# Mutating a minibinder against a YbhB/YbcL family protein

The target is a YbhB/YbcL family Raf kinase inhibitor-like protein.

Target sequence: MAQNFFVDELEITSPAFDNHGRIPDKHTSNGENVSPPLEWSGVPEGTVAFAVVCHDPDAPLVDGWTHWVAYGIPGDATGLPEGAADLVEGPHTGGEDGYSGPAPPPGHGKHHYYFWVYALNEEPDLEPGLSRRELLEAIEDSVIEQARIIGTYDN

Starting binder sequence: RNFWEVLKEAGYTEEEIAEYIRLHRAVADGEDITPEERARLEEMYLEITEIILEARKRGGFHI

Backbone model:
């Protein structure tokens, strides 16, 4: 009955911004547009891989805007470095694979950018180039824990 | 090109874009809008989404 056997111990942070903190310009289209560093801990036993998705549900469009779809991350990973390379990636909503940072419409106000990490106990045979929806559907039965950090940005 | 620039190129006026942004924000914040405003928002929401997704095929902008 101890919560520690079933739980929510996966945590994700970033050295670049606090949870609900402003994402530095470096990680946005107003700067270098490179992915932020991410760190996670509390990885559940049985984890063999991770996936990471960055999604902005505040974008004033149907289904928001996906900024990053990355997967096939080794299960012994404790994070991703700034500008992480050599990942298996799919398209952001702009249509190219990889990370594309915040560029919220001027005047729309503050947007929330959810960086999700998913711990997986097995990995389906996944092709490169999966959209956010395709990835999440493919890993749904393999996810054993997920966590998020939220960054903010406005123009 | 940003969100404003793409929509202006598609024929939206600055007033229309500002109204869209305001109405979308109001609904996201849980504020009341009139039924007429909601109908306009829903029409613009679908049209603007199509315009923005078409523009991405040409490259050069993000949200």
């Amino acid at each position: 009955m101890a919560q520690n056997f079933f739980v929510d111990e996966l945590e994700i942070t970033s050295p670049a911004f606090d949870n609900h903190g402003r994402i530095p310009d470096k990680h946005t289209s107003n700067g270098e547009n490179v992915s932020p560093p991410l760190e996670w801990s509390g990885v559940p036993e049985g984890t063999v891989a991770f996936a990471v998705v960055c999604h902005d549900p505040d974008a004033p469009l149907v289904d928001g805007w996906t900024h990053w779809v990355a997967y096939g991350i080794p299960g012994d990973a404790t994070g991703l470095p700034e500008g992480a390379a050599d990942l298996v990636e799919g398209p952001h909503t702009g249509g190219e694979d990889g990370y594309s940072g915040p560029a919220p419409p001027p005047g729309h106000g503050k947007h929330h950018y959810y960086f999700w990490v998913y711990a997986l106990n097995e990995e389906p045979d996944l092709e490169p180039g999966l959209s956010r929806r395709e990835l999440l559907e493919a890993i749904e039965d393999s996810v054993i824990e997920q966590a998020r950090i939220i960054g903010t940005y406005d123009n | 090109r940003n969100f404003w620039e793409v929509l202006k190129e598609a024929g939206y006026t600055e007033e229309e874009i500002a109204e869209y942004i305001r109405l979308h924000r109001a609904v996201a914040d849980g504020e009341d809008i009139t039924p007429e405003e909601r109908a306009r928002l829903e029409e613009m929401y679908l049209e603007i989404t199509e315009i923005i997704l078409e523009a991405r095929k040409r490259g050069g902008f993000h949200i």

Every structure and binding outcome here is computed rather than measured.

## 1. Y45L

Y45, in the binder's third helix, rests against target P60, L61 and V62. What is Y45L likely to do to binding?

Prediction: Likely enhance it greatly. Leucine keeps target L61 and V62 but gives up P60, and binder R56 stops packing against target T93. A smaller aliphatic side chain may fit this hydrophobic loop better than a bulky ring. This variant becomes the parent sequence, on which further mutations are made.

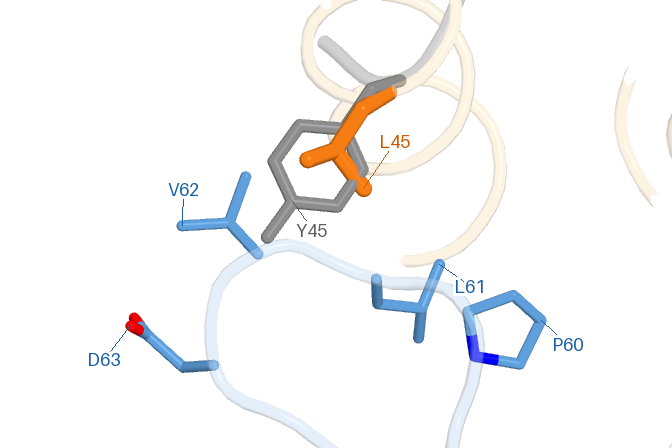
Y45L beside target P60, L61 and V62, with the old side chain gray, the new one orange and target residues blue. Here and below, any dashes link polar atoms that lie close in one sampled model; the text counts only contacts that most of the models share.

## 2. F3W

F3, in the binder's first helix, lies against target P60 and P105. Does F3W leave affinity intact?

Prediction: No, affinity drops sharply. No reliable bound arrangement emerges, so there are no new contacts to interpret. The larger indole may not fit against the prolines. F3 stays.

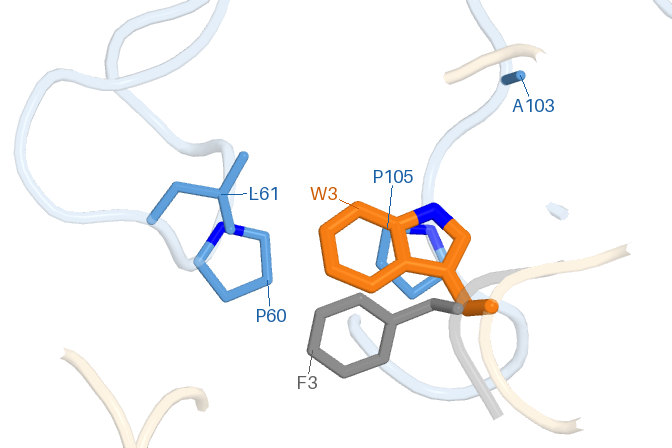
F3W near target P60, L61, A103 and P105.

## 3. A28L

A28, in the binder's second helix, has no consistent contact with the target. Will A28L let the binder engage more strongly?

Prediction: Yes, more strongly. Leucine reaches target D58, and binder R56 again packs against target T93. The longer side chain probably covers surface that alanine cannot reach. A28L joins the parent sequence.

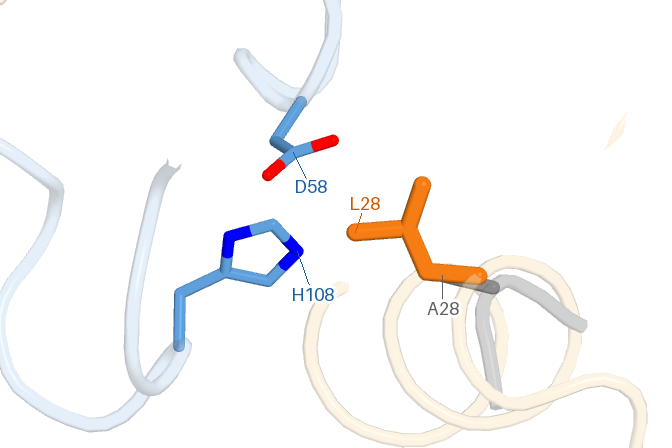
A28L near target D58 and H108.

## 4. I21L and R56V

Binder I21, in helix 2, touches target H108. Binder R56, in helix 3, lies against target T93 and G94 and hydrogen-bonds to the T93 backbone. Does I21L with R56V help, hurt or make no difference?

Prediction: It helps. L21 adds target P60 and P105 while keeping H108, and V56 trades target T93 for W65 while keeping G94. Extra nonpolar packing may outweigh the lost hydrogen bond, though neither mutation can be credited alone. Both carry forward.

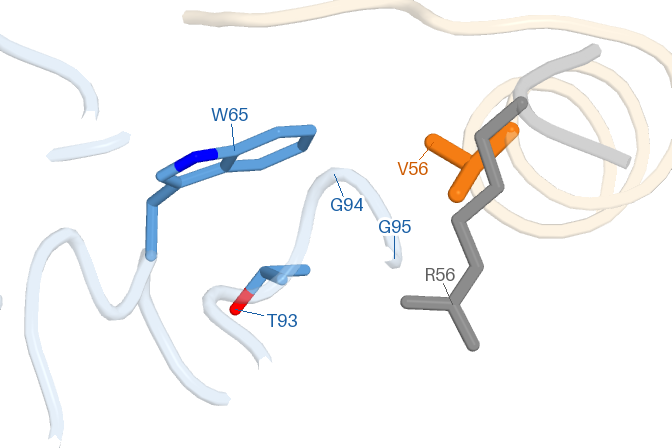
R56V near target W65, T93 and G94.

## 5. L21V and L45Y

Binder L21 contacts target P60, P105 and H108, while binder L45 contacts target L61 and V62. What happens to binding if we introduce L21V and L45Y?

Prediction: Binding decreases greatly. V21 keeps only target H108, while Y45 regains target P60. Tyrosine's poorer showing in variant 1 suggests that it contributes to the loss despite touching more of the target. Neither mutation is kept.

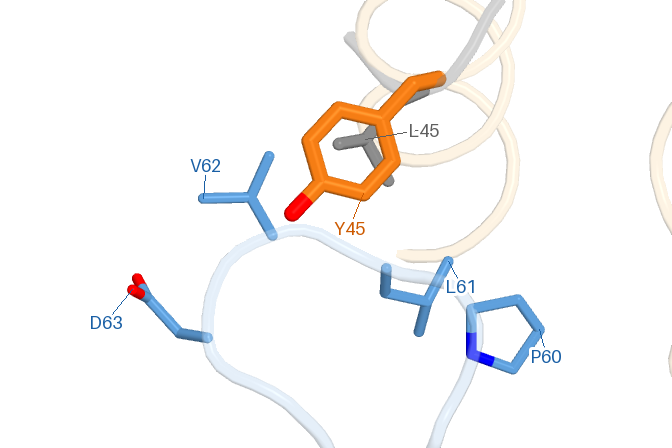
L45Y beside target P60, L61 and V62.

## 6. L21V

In the parent sequence, L21 still spans target P60, P105 and H108. Is binding weaker or stronger with L21V alone?

Prediction: Weaker. Valine keeps only H108, and binder H62 exchanges its hydrogen bond to target S100 for contact with G94. Like isoleucine, valine branches near the backbone and apparently cannot reach the prolines. The milder loss than in variant 5 suggests that L45Y added its own cost there. L21 stays.

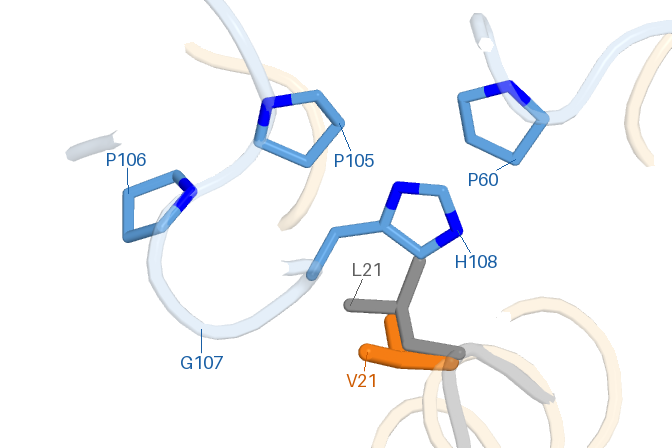
L21V near target P60, P105 and H108.

## 7. L21T and G60Y

Binder L21 meets target P60, P105 and H108, whereas G60, in the binder's terminal loop, has no stable partner. What are L21T and G60Y likely to do to binding?

Prediction: Likely diminish it greatly. Neither new residue holds a target contact, and the binder shifts. Its W4 and Y20 lose their hydrogen bonds to the target backbone, and its F3 leaves target P105 for P106 and H108. Short, polar threonine plausibly suits the prolines poorly, but G60Y may contribute. Both are dropped.

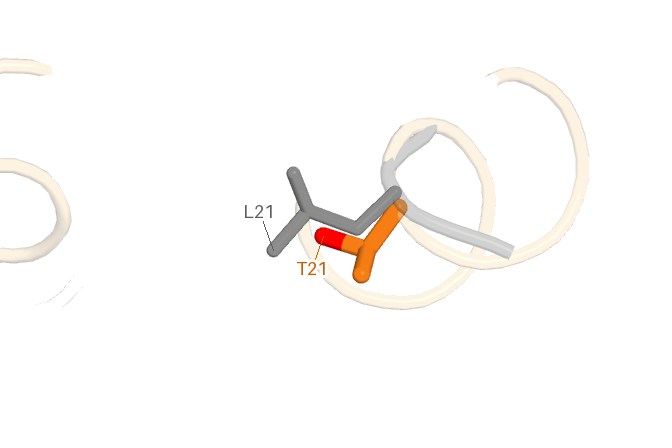
L21T, with the parent binder overlaid on the variant's pose and no target residue near enough to draw.

## 8. L45D and I48T

Binder L45 sits against target L61 and V62, and binder I48, a helical turn away, grazes target P60 and L61. Do L45D and I48T leave affinity intact?

Prediction: No, affinity falls steeply. D45 only brushes target V62, and T48 only brushes target P60. Charged or polar groups beside this hydrophobic loop probably shed water with little in return, though their separate costs are unknown. The parent sequence stands.

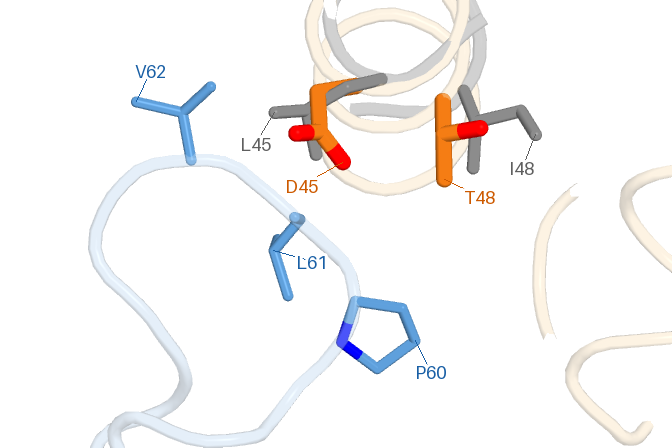
L45D and I48T beside target P60, L61 and V62.

## 9. V56A and F61V

Binder V56 contacts target W65 and G94, and F61, in the binder's terminal loop, also leans on W65. Will V56A and F61V let the binder engage more strongly?

Prediction: Yes, more strongly. A56 keeps only target G94, and V61 just skims W65 and G94. Binder H62 also loses its hydrogen bond to target S100, and binder I63 leaves target P105. These losses do not explain the gain. Both mutations enter the parent sequence.

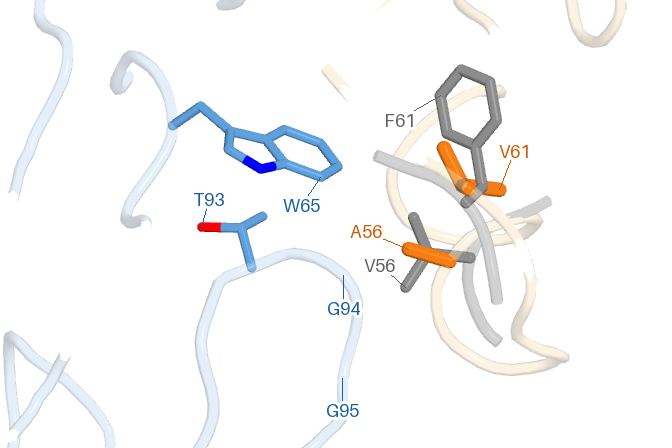
V56A and F61V near target W65, T93 and G94.

## 10. H62I and I63V

At the binder's tip, H62 lightly touches target S29, S100 and A103. Binder I63 rests on target W65 and forms a backbone hydrogen bond to target H67. How would you rate H62I with I63V: helpful, harmful or neutral?

Prediction: Neutral. I62 settles against target A103, while V63 keeps target W65 without the bond to H67. A small gain and loss may cancel. Neither mutation is kept.

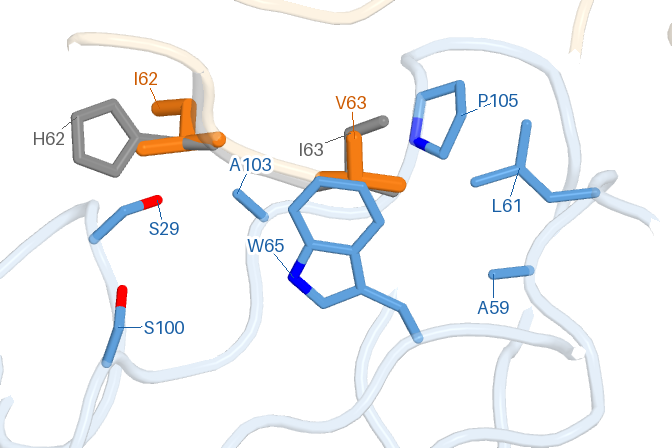
H62I and I63V near target S29, W65, S100 and A103.

## 11. V61I

Binder V61 makes only glancing contact with target W65 and G94. Suppose we introduce V61I: what happens to binding?

Prediction: Binding stays about the same. Isoleucine touches those residues just as lightly, so its extra carbon seems to add little. V61 remains.

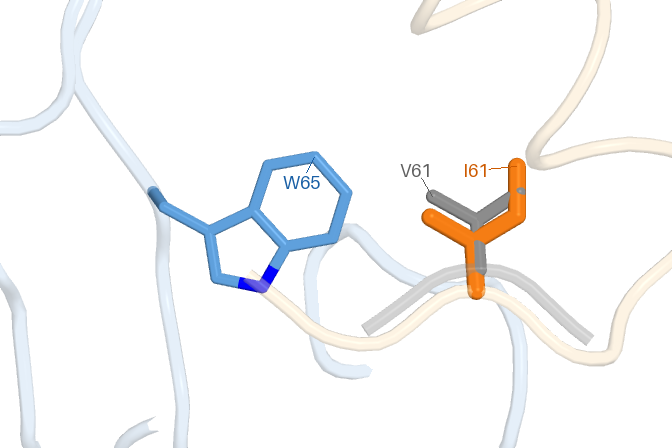
V61I beside target W65.

## 12. L46M

Binder L46, in helix 3, grazes target V62. Is binding weaker or stronger with L46M?

Prediction: Neither. Methionine also just reaches V62, suggesting a peripheral position where either hydrophobic side chain serves. The parent sequence keeps L46.

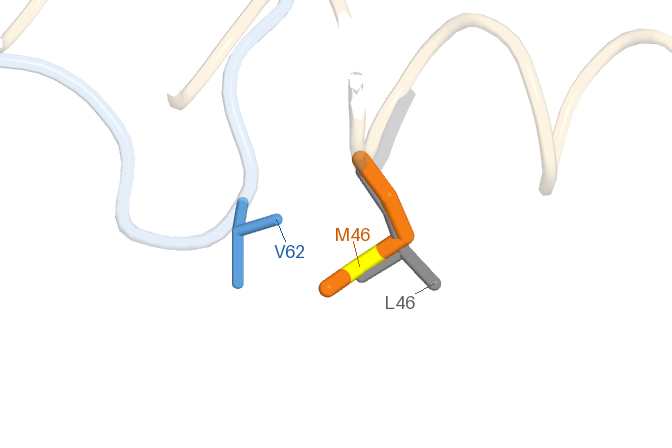
L46M beside target V62.

## 13. Y20R and L21M

Binder Y20, in helix 2, rests on target P60 and hydrogen-bonds to its backbone. Binder L21 contacts target P60, P105 and H108. What are Y20R and L21M likely to do to binding?

Prediction: Likely diminish it greatly. R20 finds no lasting contact, M21 misses target P105, and binder L45 slides from target L61 and V62 to P60. Flexible arginine probably cannot replace tyrosine's combined ring packing and hydrogen bond, but methionine may share the blame. Neither carries forward.

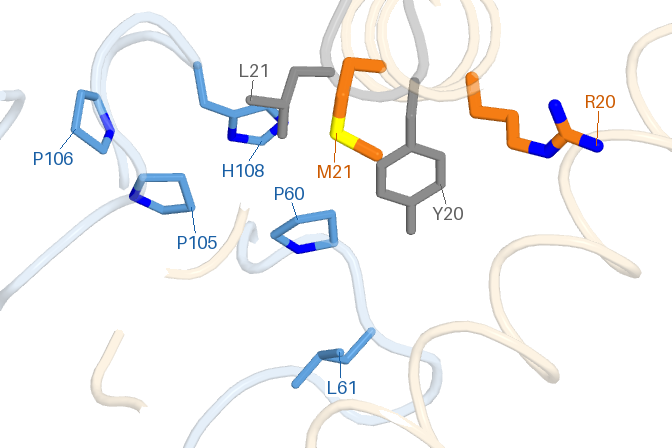
Y20R and L21M near target P60, P105 and H108.

## 14. E50R and A55R

Binder E50 and A55, both in helix 3, make no sustained contact with the target. Do E50R and A55R leave affinity intact?

Prediction: Yes, affinity is essentially intact. Neither arginine engages the target, although binder V61 now packs against target W65. The added positive charge probably lies too far from the interface to matter. The parent sequence is unchanged.

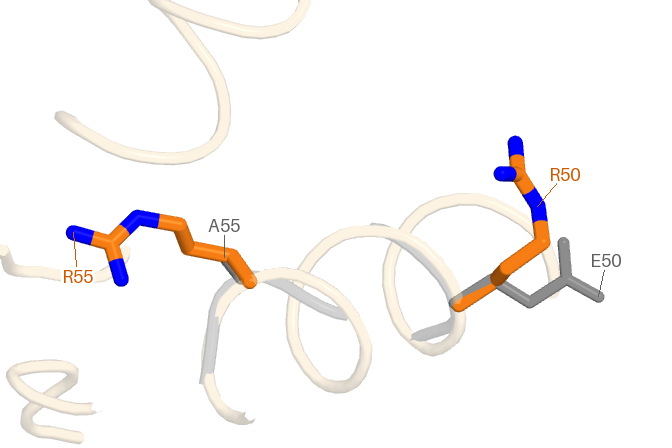
E50R and A55R, with no target residue near enough to draw.

## 15. R25Y

Binder R25, in helix 2, hydrogen-bonds to the backbone of target H108 and K110 and lies along H108 and G109. Will R25Y let the binder engage more strongly?

Prediction: No, much less strongly. Tyrosine touches target H108 and H111 and hydrogen-bonds to H111, but arginine's backbone bonds vanish. Binder H24 gains a bond to the target D58 backbone, while binder W4 loses target P106 and binder L21 loses target P105. Arginine's reach and hydrogen-bond donors may anchor this whole loop. R25 stays.

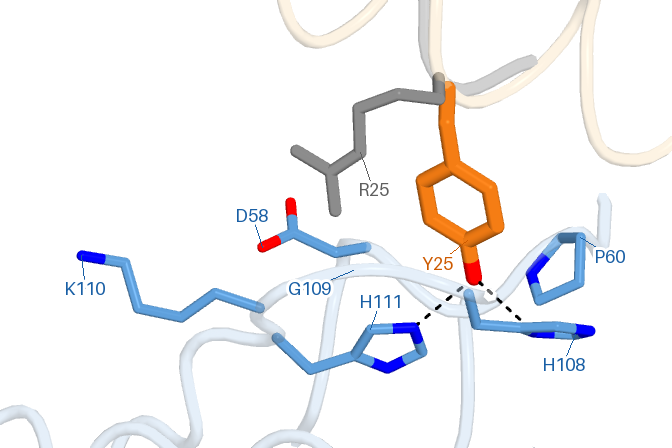
R25Y near target H108, G109, K110 and H111.

## 16. M44L and H62N

Binder M44, in helix 3, has no regular target partner, and binder H62 skims target S29, S100 and A103. Does M44L with H62N help, hurt or make no difference?

Prediction: It makes little difference. L44 remains uninvolved, while N62 hydrogen-bonds to target S29 and S100 and rests against A103. These bonds may merely replace ones made with water. Neither mutation is adopted.

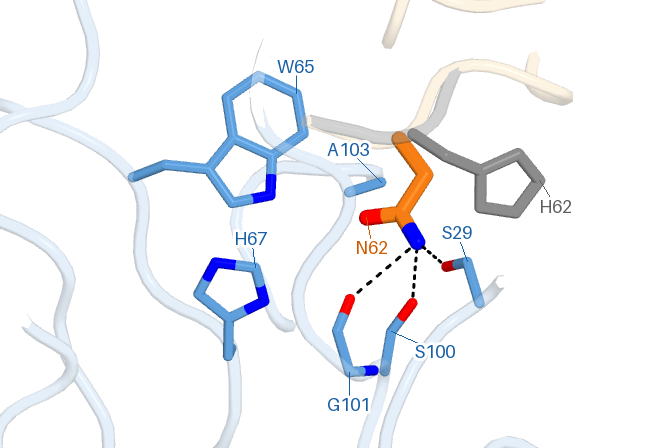
H62N near target S29, S100 and A103.

## What this target wants from a binder

Variant 9 ranks best overall and is predicted to bind far better than the start, from which it differs by I21L, A28L, Y45L, R56A and F61V.

Final binder sequence: RNFWEVLKEAGYTEEEIAEYLRLHRAVLDGEDITPEERARLEEMLLEITEIILEAAKRGGVHI

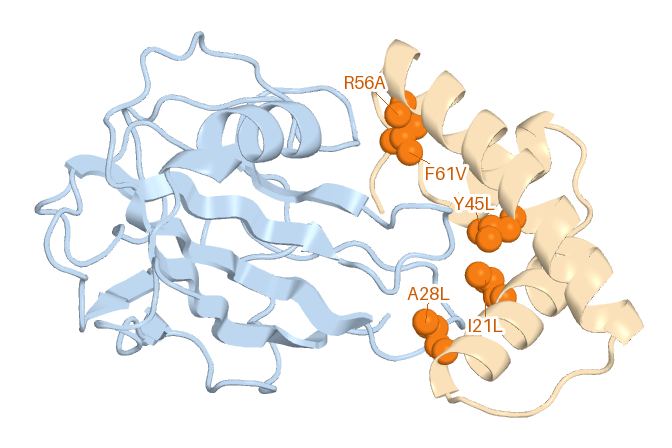
The final complex, with the target pale blue, the binder pale orange and side chains that differ from the start as orange spheres.

The predictions favor well-fitted nonpolar side chains against the target's loops. On the binder, that means phenylalanine at 3 and leucine at 21 for target P60 and P105, leucine at 45 for target L61 and V62, and leucine at 28 to reach target D58. Binder I52 and I63 cover target W65.

They also favor keeping hydrogen bonds to the target backbone, from binder R25 to H108 and K110 and probably from binder Y20 to P60. Binder W4, H24 and T49 bond to target P106, H108 and V62 respectively, though no variant tests them. The smaller pair of alanine at binder position 56 and valine at 61 is preferred, while the substitutions tried at 44, 46, 50, 55, 62 and 63 have little net effect.

The predictions argue against tryptophan at binder position 3, valine at 21 and tyrosine at 25 or 45. On the less certain evidence of paired mutations, they also disfavor arginine at 20 and short polar or charged residues at 21, 45 and 48. Fit appears to matter more than bulk or added contacts.